The target is a pyridoxamine 5'-phosphate oxidase family protein from Haloglomus, possibly just one domain of it. The site combines strand residues, a long loop and neighbouring helices, and the binder is a 124-residue nanobody.

Target sequence: MSIHEIRESGTSRMTEEELGQLLTDQGVGVLGLAEGGLPYLLPLSFGYDGEEALYFVYLLFGPESRKEDLTERADLGRFVVYDAAAVHDWRSASLVGRFETVADDEWDDLRAAMENAWHPDLFSSAEPMRGIEGYRFEIESWTAIQQSE

Starting nanobody: DVQLVESGGGLVQPGGSLRLSCAYSGSTSNIWLMDWYRQAPGKERELVAGILLAIFQKADSTNYADSVKGRFTISRDSAKNTVYLQMNSLKPEDTAVYYCNAKGGVHRYGEDYWGQGTQVTVSS

Nothing here is measured: every structure and every effect is a prediction. Numbering runs sequentially along each chain, with no antibody scheme. Each variant is built on the running best, initially the starting nanobody, and compared with it.

L33A + Y109Q is predicted to bind more weakly. In the starting design, CDR1 Leu33 rests against the target's Phe123 and Met129, and CDR3 Tyr109 lies on the target's Arg130. The variant has no reliable pose. Both replacements offer less nonpolar surface, a plausible cost, but their effects can't be separated.

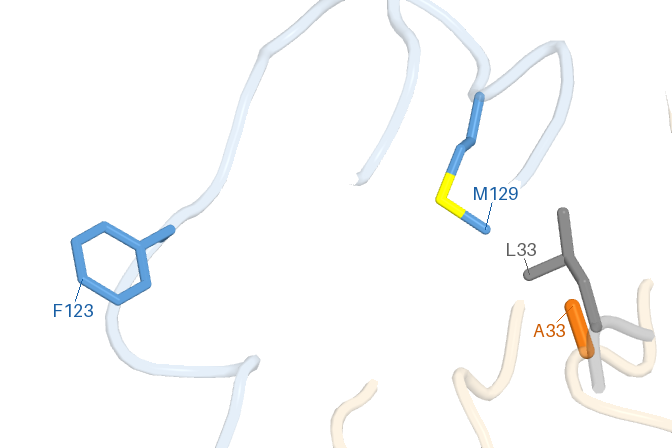
L33A beside the target's Phe123 and Met129, with the old side chain gray, the new one orange and target residues blue. These views use one predicted model apiece and draw its polar contacts as dashes; the text follows the consensus of the predictions, so the two can differ.

With I55F + G105V + V106L, the modelled interface deteriorates. The original residues only graze the target: CDR2 Ile55 near Trp107, Arg111 and Ile132, and CDR3 Gly105 and Val106 near Asp104. Every replacement is larger, so crowding is possible, but no dependable pose emerges to show it.

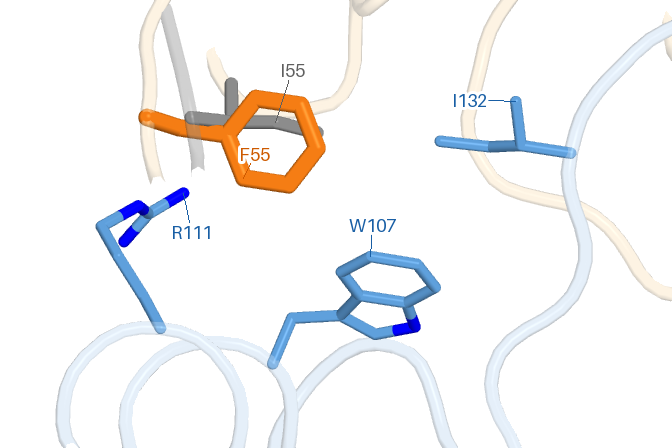
I55F with the target's Trp107, Arg111 and Ile132.

Predicted affinity decreases for I55F + R108I, which the model cannot place with confidence. CDR3 Arg108 forms salt bridges with the target's Glu68, Asp69 and Glu72, and its backbone hydrogen-bonds to Arg130 and Glu133. Isoleucine cannot pair with those acids, though the phenylalanine may contribute to the loss too.

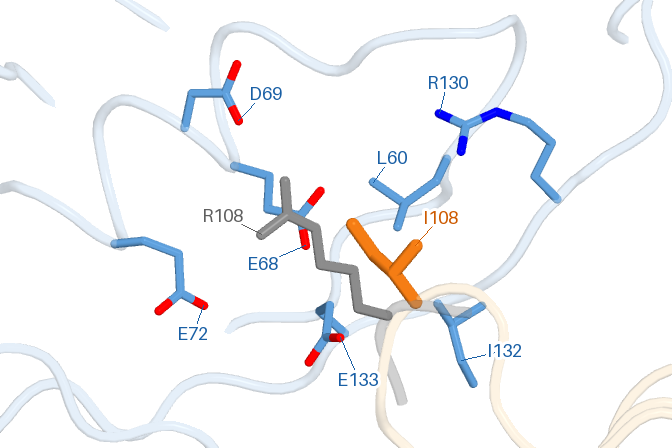
R108I among the target's Glu68, Asp69, Glu72, Arg130 and Glu133.

L52M + I55F gives a predicted loss. CDR2 Leu52 sits against the target's Leu59 and Phe123. Methionine keeps the hydrophobic character but is more flexible and differently shaped. With no settled pose and I55F also present, its own effect is unknown.

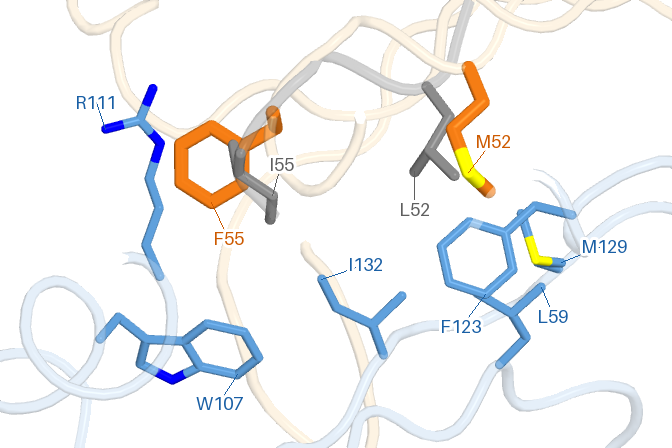
L52M + I55F near the target's Leu59, Trp107, Arg111 and Phe123.

L33I alone is predicted to destabilize the complex. Isoleucine is as large and as hydrophobic as leucine but branches closer to the backbone, and the variant has no convincing binding mode. I infer that leucine's shape matters against the target's Phe123 and Met129, or for holding CDR1 in place.

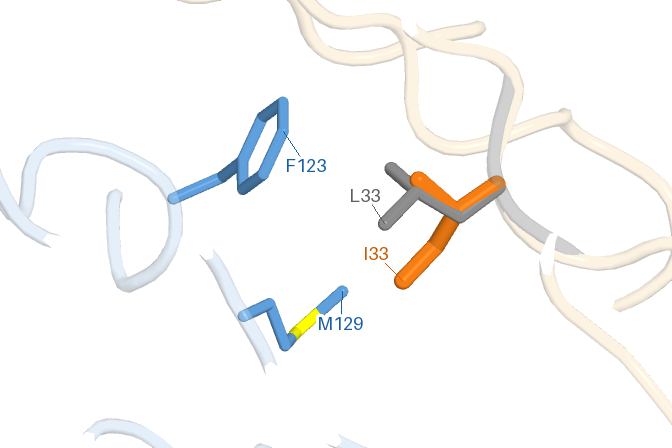
L33I overlaid on the earlier design's pose, with the target's Phe123 and Met129.

With F56Y + V106L, the modelled interface improves, and this becomes the running best. CDR2 Phe56 contacts the target's Val57, Met114 and His119; tyrosine keeps Val57 and His119 and trades Met114 for Trp107 and Ile132. In CDR3, where valine only brushes the surface, Leu106 packs against the target's Trp107 and makes a backbone hydrogen bond to Asp104. Both longer side chains seem to reach more hydrophobic surface, though neither can take the credit alone. V106L also appears in an earlier losing combination, so its companions matter.

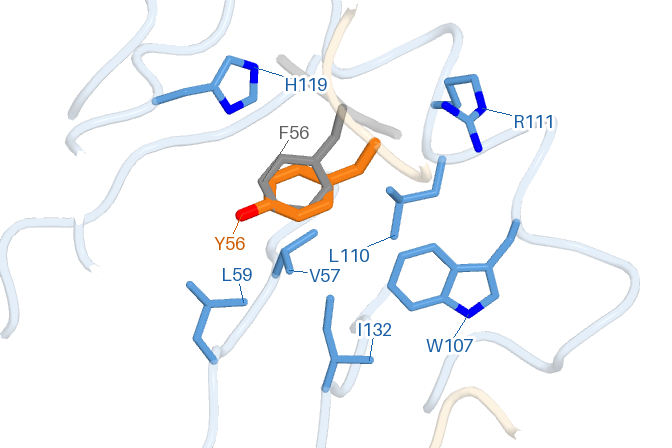
F56Y with the target's Val57, Trp107, His119 and Ile132.

I55E + G105S brings a large predicted loss, with no trustworthy pose. In the running best, Ile55 leans on the target's Trp107 and Ile132 and has a backbone hydrogen bond to Arg111, while Gly105 skims Asp104. Glutamate would put a charge against nonpolar side chains, and serine may restrict a backbone that needs glycine's freedom.

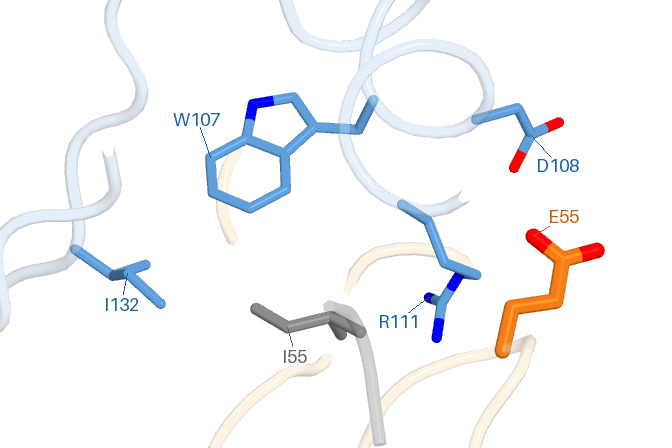
I55E overlaid on the earlier design's pose, near the target's Trp107, Asp108, Arg111 and Ile132.

Q57T is predicted to bind more tightly and is carried forward. This CDR2 position touches the target's His119 with either side chain, so the local contact doesn't explain the gain. The difference appears elsewhere, as framework Leu47 picks up the target's Ala126, Glu127 and Pro128. The shorter threonine may let the nanobody settle closer to that loop.

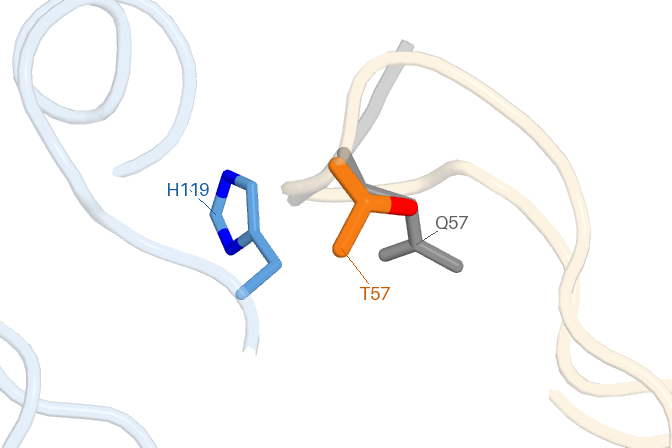
Q57T next to the target's His119.

For Y56V + Y109E, predicted affinity decreases sharply. In the running best, Tyr56 spans the target's Val57, Met114, His119 and Ile132, whereas valine reaches only Trp107. Glu109 hardly meets the target's Arg130, which Tyr109 packs against. Glutamate opposite arginine looks attractive on paper, but no salt bridge forms, and both positions lose the packing of an aromatic ring.

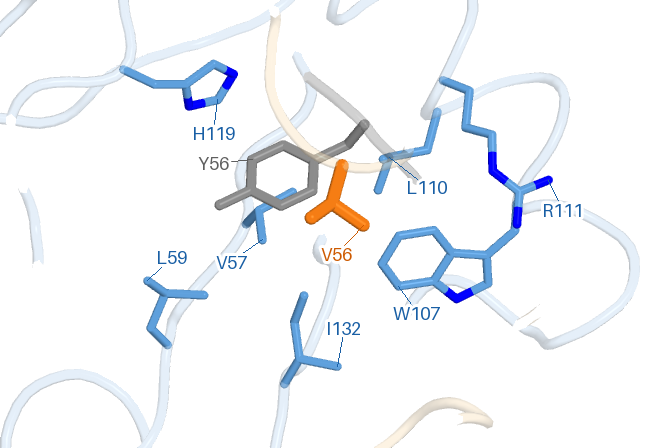
Y56V with the target's Val57, Trp107, His119 and Ile132.

H107T + G110P is predicted to stabilize the complex and becomes the running best. CDR3 Thr107 keeps the backbone-to-backbone hydrogen bond with the target's Ile132 but gives up histidine's bond to Asp104. Proline has no amide hydrogen, and Gly110's backbone bond to the target's Arg130 gives way to packing on Arg130 and Gly131. The binder's Tyr56 and Leu106 also gain the target's Leu110 and Ile132, respectively.

There are costs: Leu52 leaves the target's Phe123, Ile55 loses a backbone bond to Trp107, and Arg108 loses its salt bridge to Asp69. Added packing and a stiffer CDR3 may outweigh them, but the two mutations are only tested together.

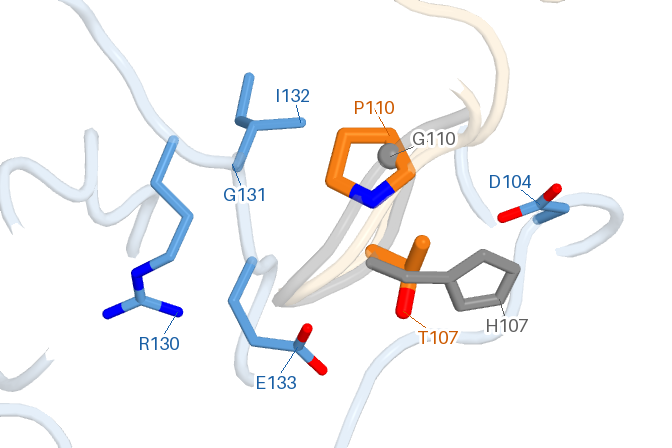
H107T + G110P along the target's Asp104, Arg130, Gly131 and Ile132.

K103E + G105P + L106V is predicted to bind far more weakly, and its pose is unresolved. CDR3 Lys103 packs against the target's Arg130 despite their like charges, so the contact probably uses its long hydrocarbon stem. The variant shortens that stem, forces proline into a glycine position, and trims the leucine that reaches the target's Trp107 and Ile132. Any of these could be responsible.

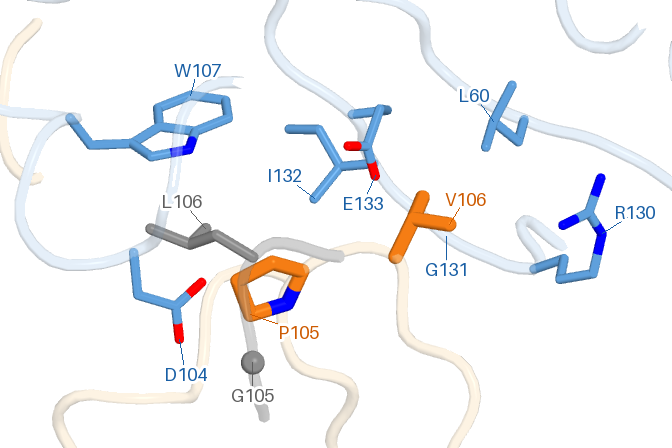
L106V and G105P overlaid on the earlier design's pose, with the target's Asp104, Trp107 and Ile132.

With Y56N + R108N, the modelled interface deteriorates badly, leaving no credible pose. Tyr56 now covers the target's Val57, Trp107, Leu110, Met114 and His119. Arg108 salt-bridges Glu68 and lies along Leu60 and Glu133, although it is also near the target's positive Arg130. Short, neutral asparagine is unlikely to replace either the ring's packing or arginine's reach and charge.

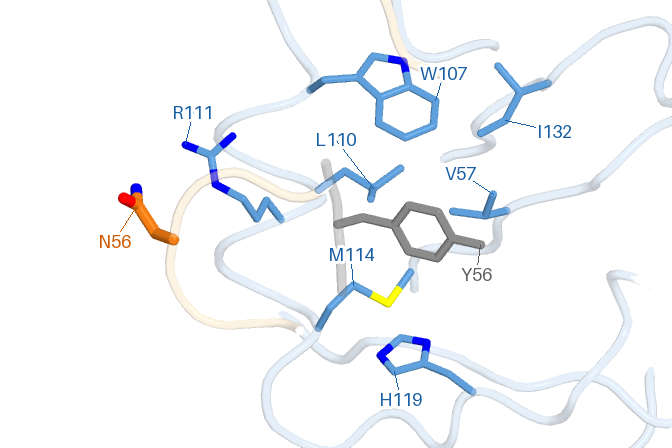
Y56N overlaid on the earlier design's pose, with the target's Val57, Trp107, Leu110, Met114 and His119.

A large predicted loss follows from I55Q + Y109N. Ile55 rests on the target's Trp107 and Tyr109 on its Arg130, and the variant cannot be positioned reliably. Swapping both for polar amides probably removes useful packing, consistent with the other polar replacements at these positions.

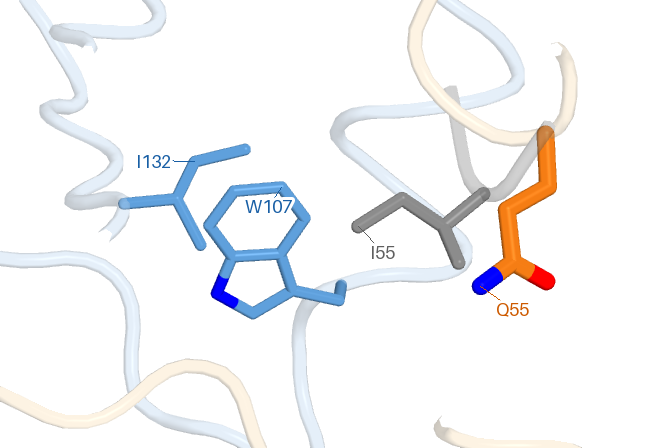
I55Q near the target's Trp107 and Ile132.

I55F + Y56F is predicted to destabilize the complex strongly. Phe55 keeps the target's Trp107 and adds Arg111. Phe56 retains Val57, Trp107 and Leu110, loses Met114, gains Ile132, and meets His119 through a backbone hydrogen bond instead of packing. Elsewhere, Leu52 shifts from the target's Leu59 to Phe123, Lys103 leaves Arg130, and Arg108 gains a salt bridge to Glu72. These mixed changes don't account for so large a drop. Every variant containing I55F loses, which makes it a suspect, but it never appears alone.

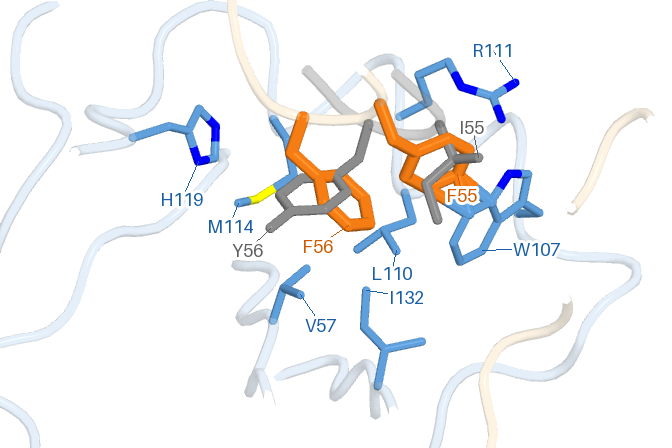
Y56F and I55F with the target's Val57, Trp107, Arg111, Met114 and His119.

Predicted affinity decreases steeply with L52W + R108N, and no clear pose remains. Tryptophan may be too bulky where Leu52 meets the target's Leu59, while asparagine cannot reproduce Arg108's salt bridge to Glu68. The second explanation fits the other variants that remove this arginine.

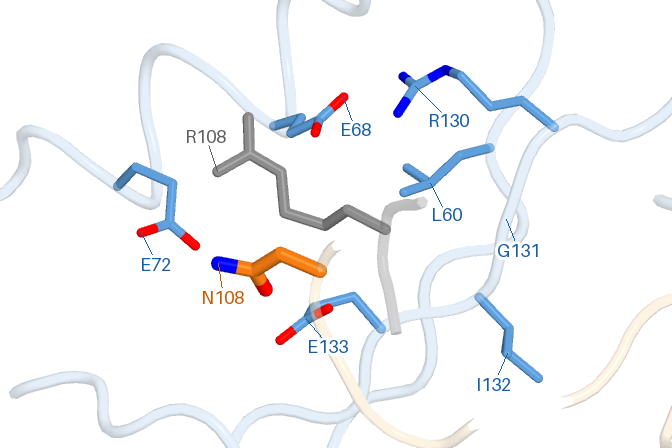
R108N overlaid on the earlier design's pose, with the target's Leu60, Glu68, Glu72 and Glu133.

W32F + M34V + L53F gives a predicted gain and is kept. CDR1 Phe32 touches the same target residues as tryptophan: Met129, Gly131 and Ile132. Binder positions 34 and 53 have no steady contact with the target before or after. Nearby, Leu52 and framework Ser61 gain the target's Phe123, and Tyr56 trades Leu110 for Leu59. The benefit may come from repacking within the nanobody that reseats its loops, but no single mutation can be credited.

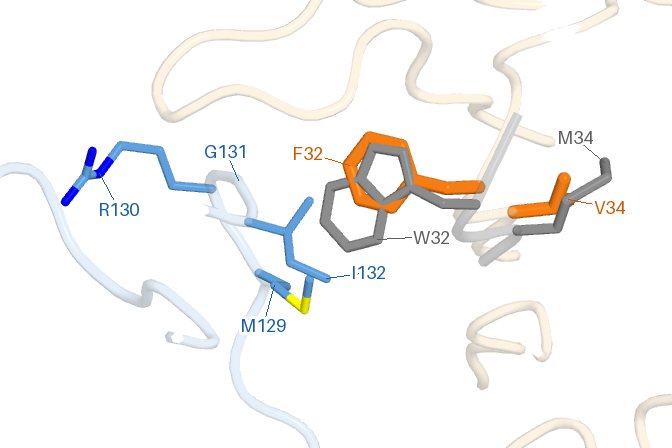
W32F and M34V, with the target's Met129, Gly131 and Ile132.

That variant is the overall best, carrying W32F + M34V + L53F + F56Y + Q57T + V106L + H107T + G110P. It is predicted to bind far more tightly than the starting nanobody, and its interface is modelled with confidence.

Final nanobody: DVQLVESGGGLVQPGGSLRLSCAYSGSTSNIFLVDWYRQAPGKERELVAGILFAIYTKADSTNYADSVKGRFTISRDSAKNTVYLQMNSLKPEDTAVYYCNAKGGLTRYPEDYWGQGTQVTVSS

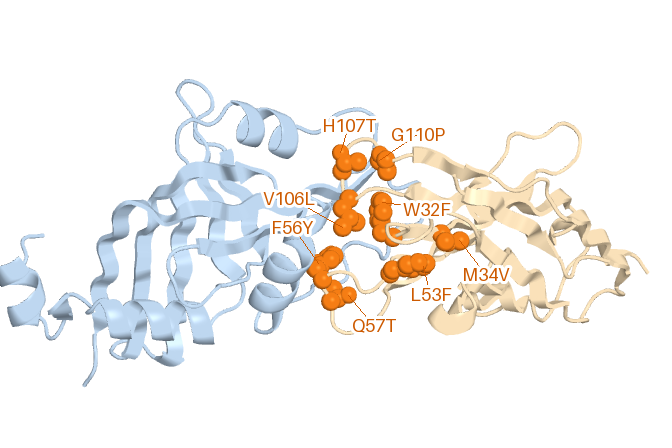
The final complex, with the target pale blue, the binder pale orange and side chains that differ from the start as orange spheres.

The predictions favor a binder that covers this target's hydrophobic surface with well-fitted side chains. That means an aromatic at binder position 56, tyrosine in the best design, against the target's Val57, Leu59, Met114, His119 and Ile132. Binder Ile55 and Leu106 meet the target's Trp107, and threonine is preferred over glutamine at binder position 57. Along the target's Phe123 to Ile132 stretch, the favored partners are Phe32, Leu33 and Leu52, supported by framework Leu47, Ser61 and Asn63.

In CDR3, the models favor keeping Arg108 for the target's Glu68 and Glu72, along with the backbone bond from Thr107 to the target's Ile132. The target's Arg130 is best served by packing from Lys103, Tyr109 and Pro110; neither variant that offers it a glutamate helps.

The changes to avoid in the binder are small or polar residues at 56 and 109, polar or aromatic residues at 55, loss of Arg108, and replacement of Leu33, Leu52 or Gly105. Among these warnings, only L33I is tested alone, so the rest are inferences from combinations.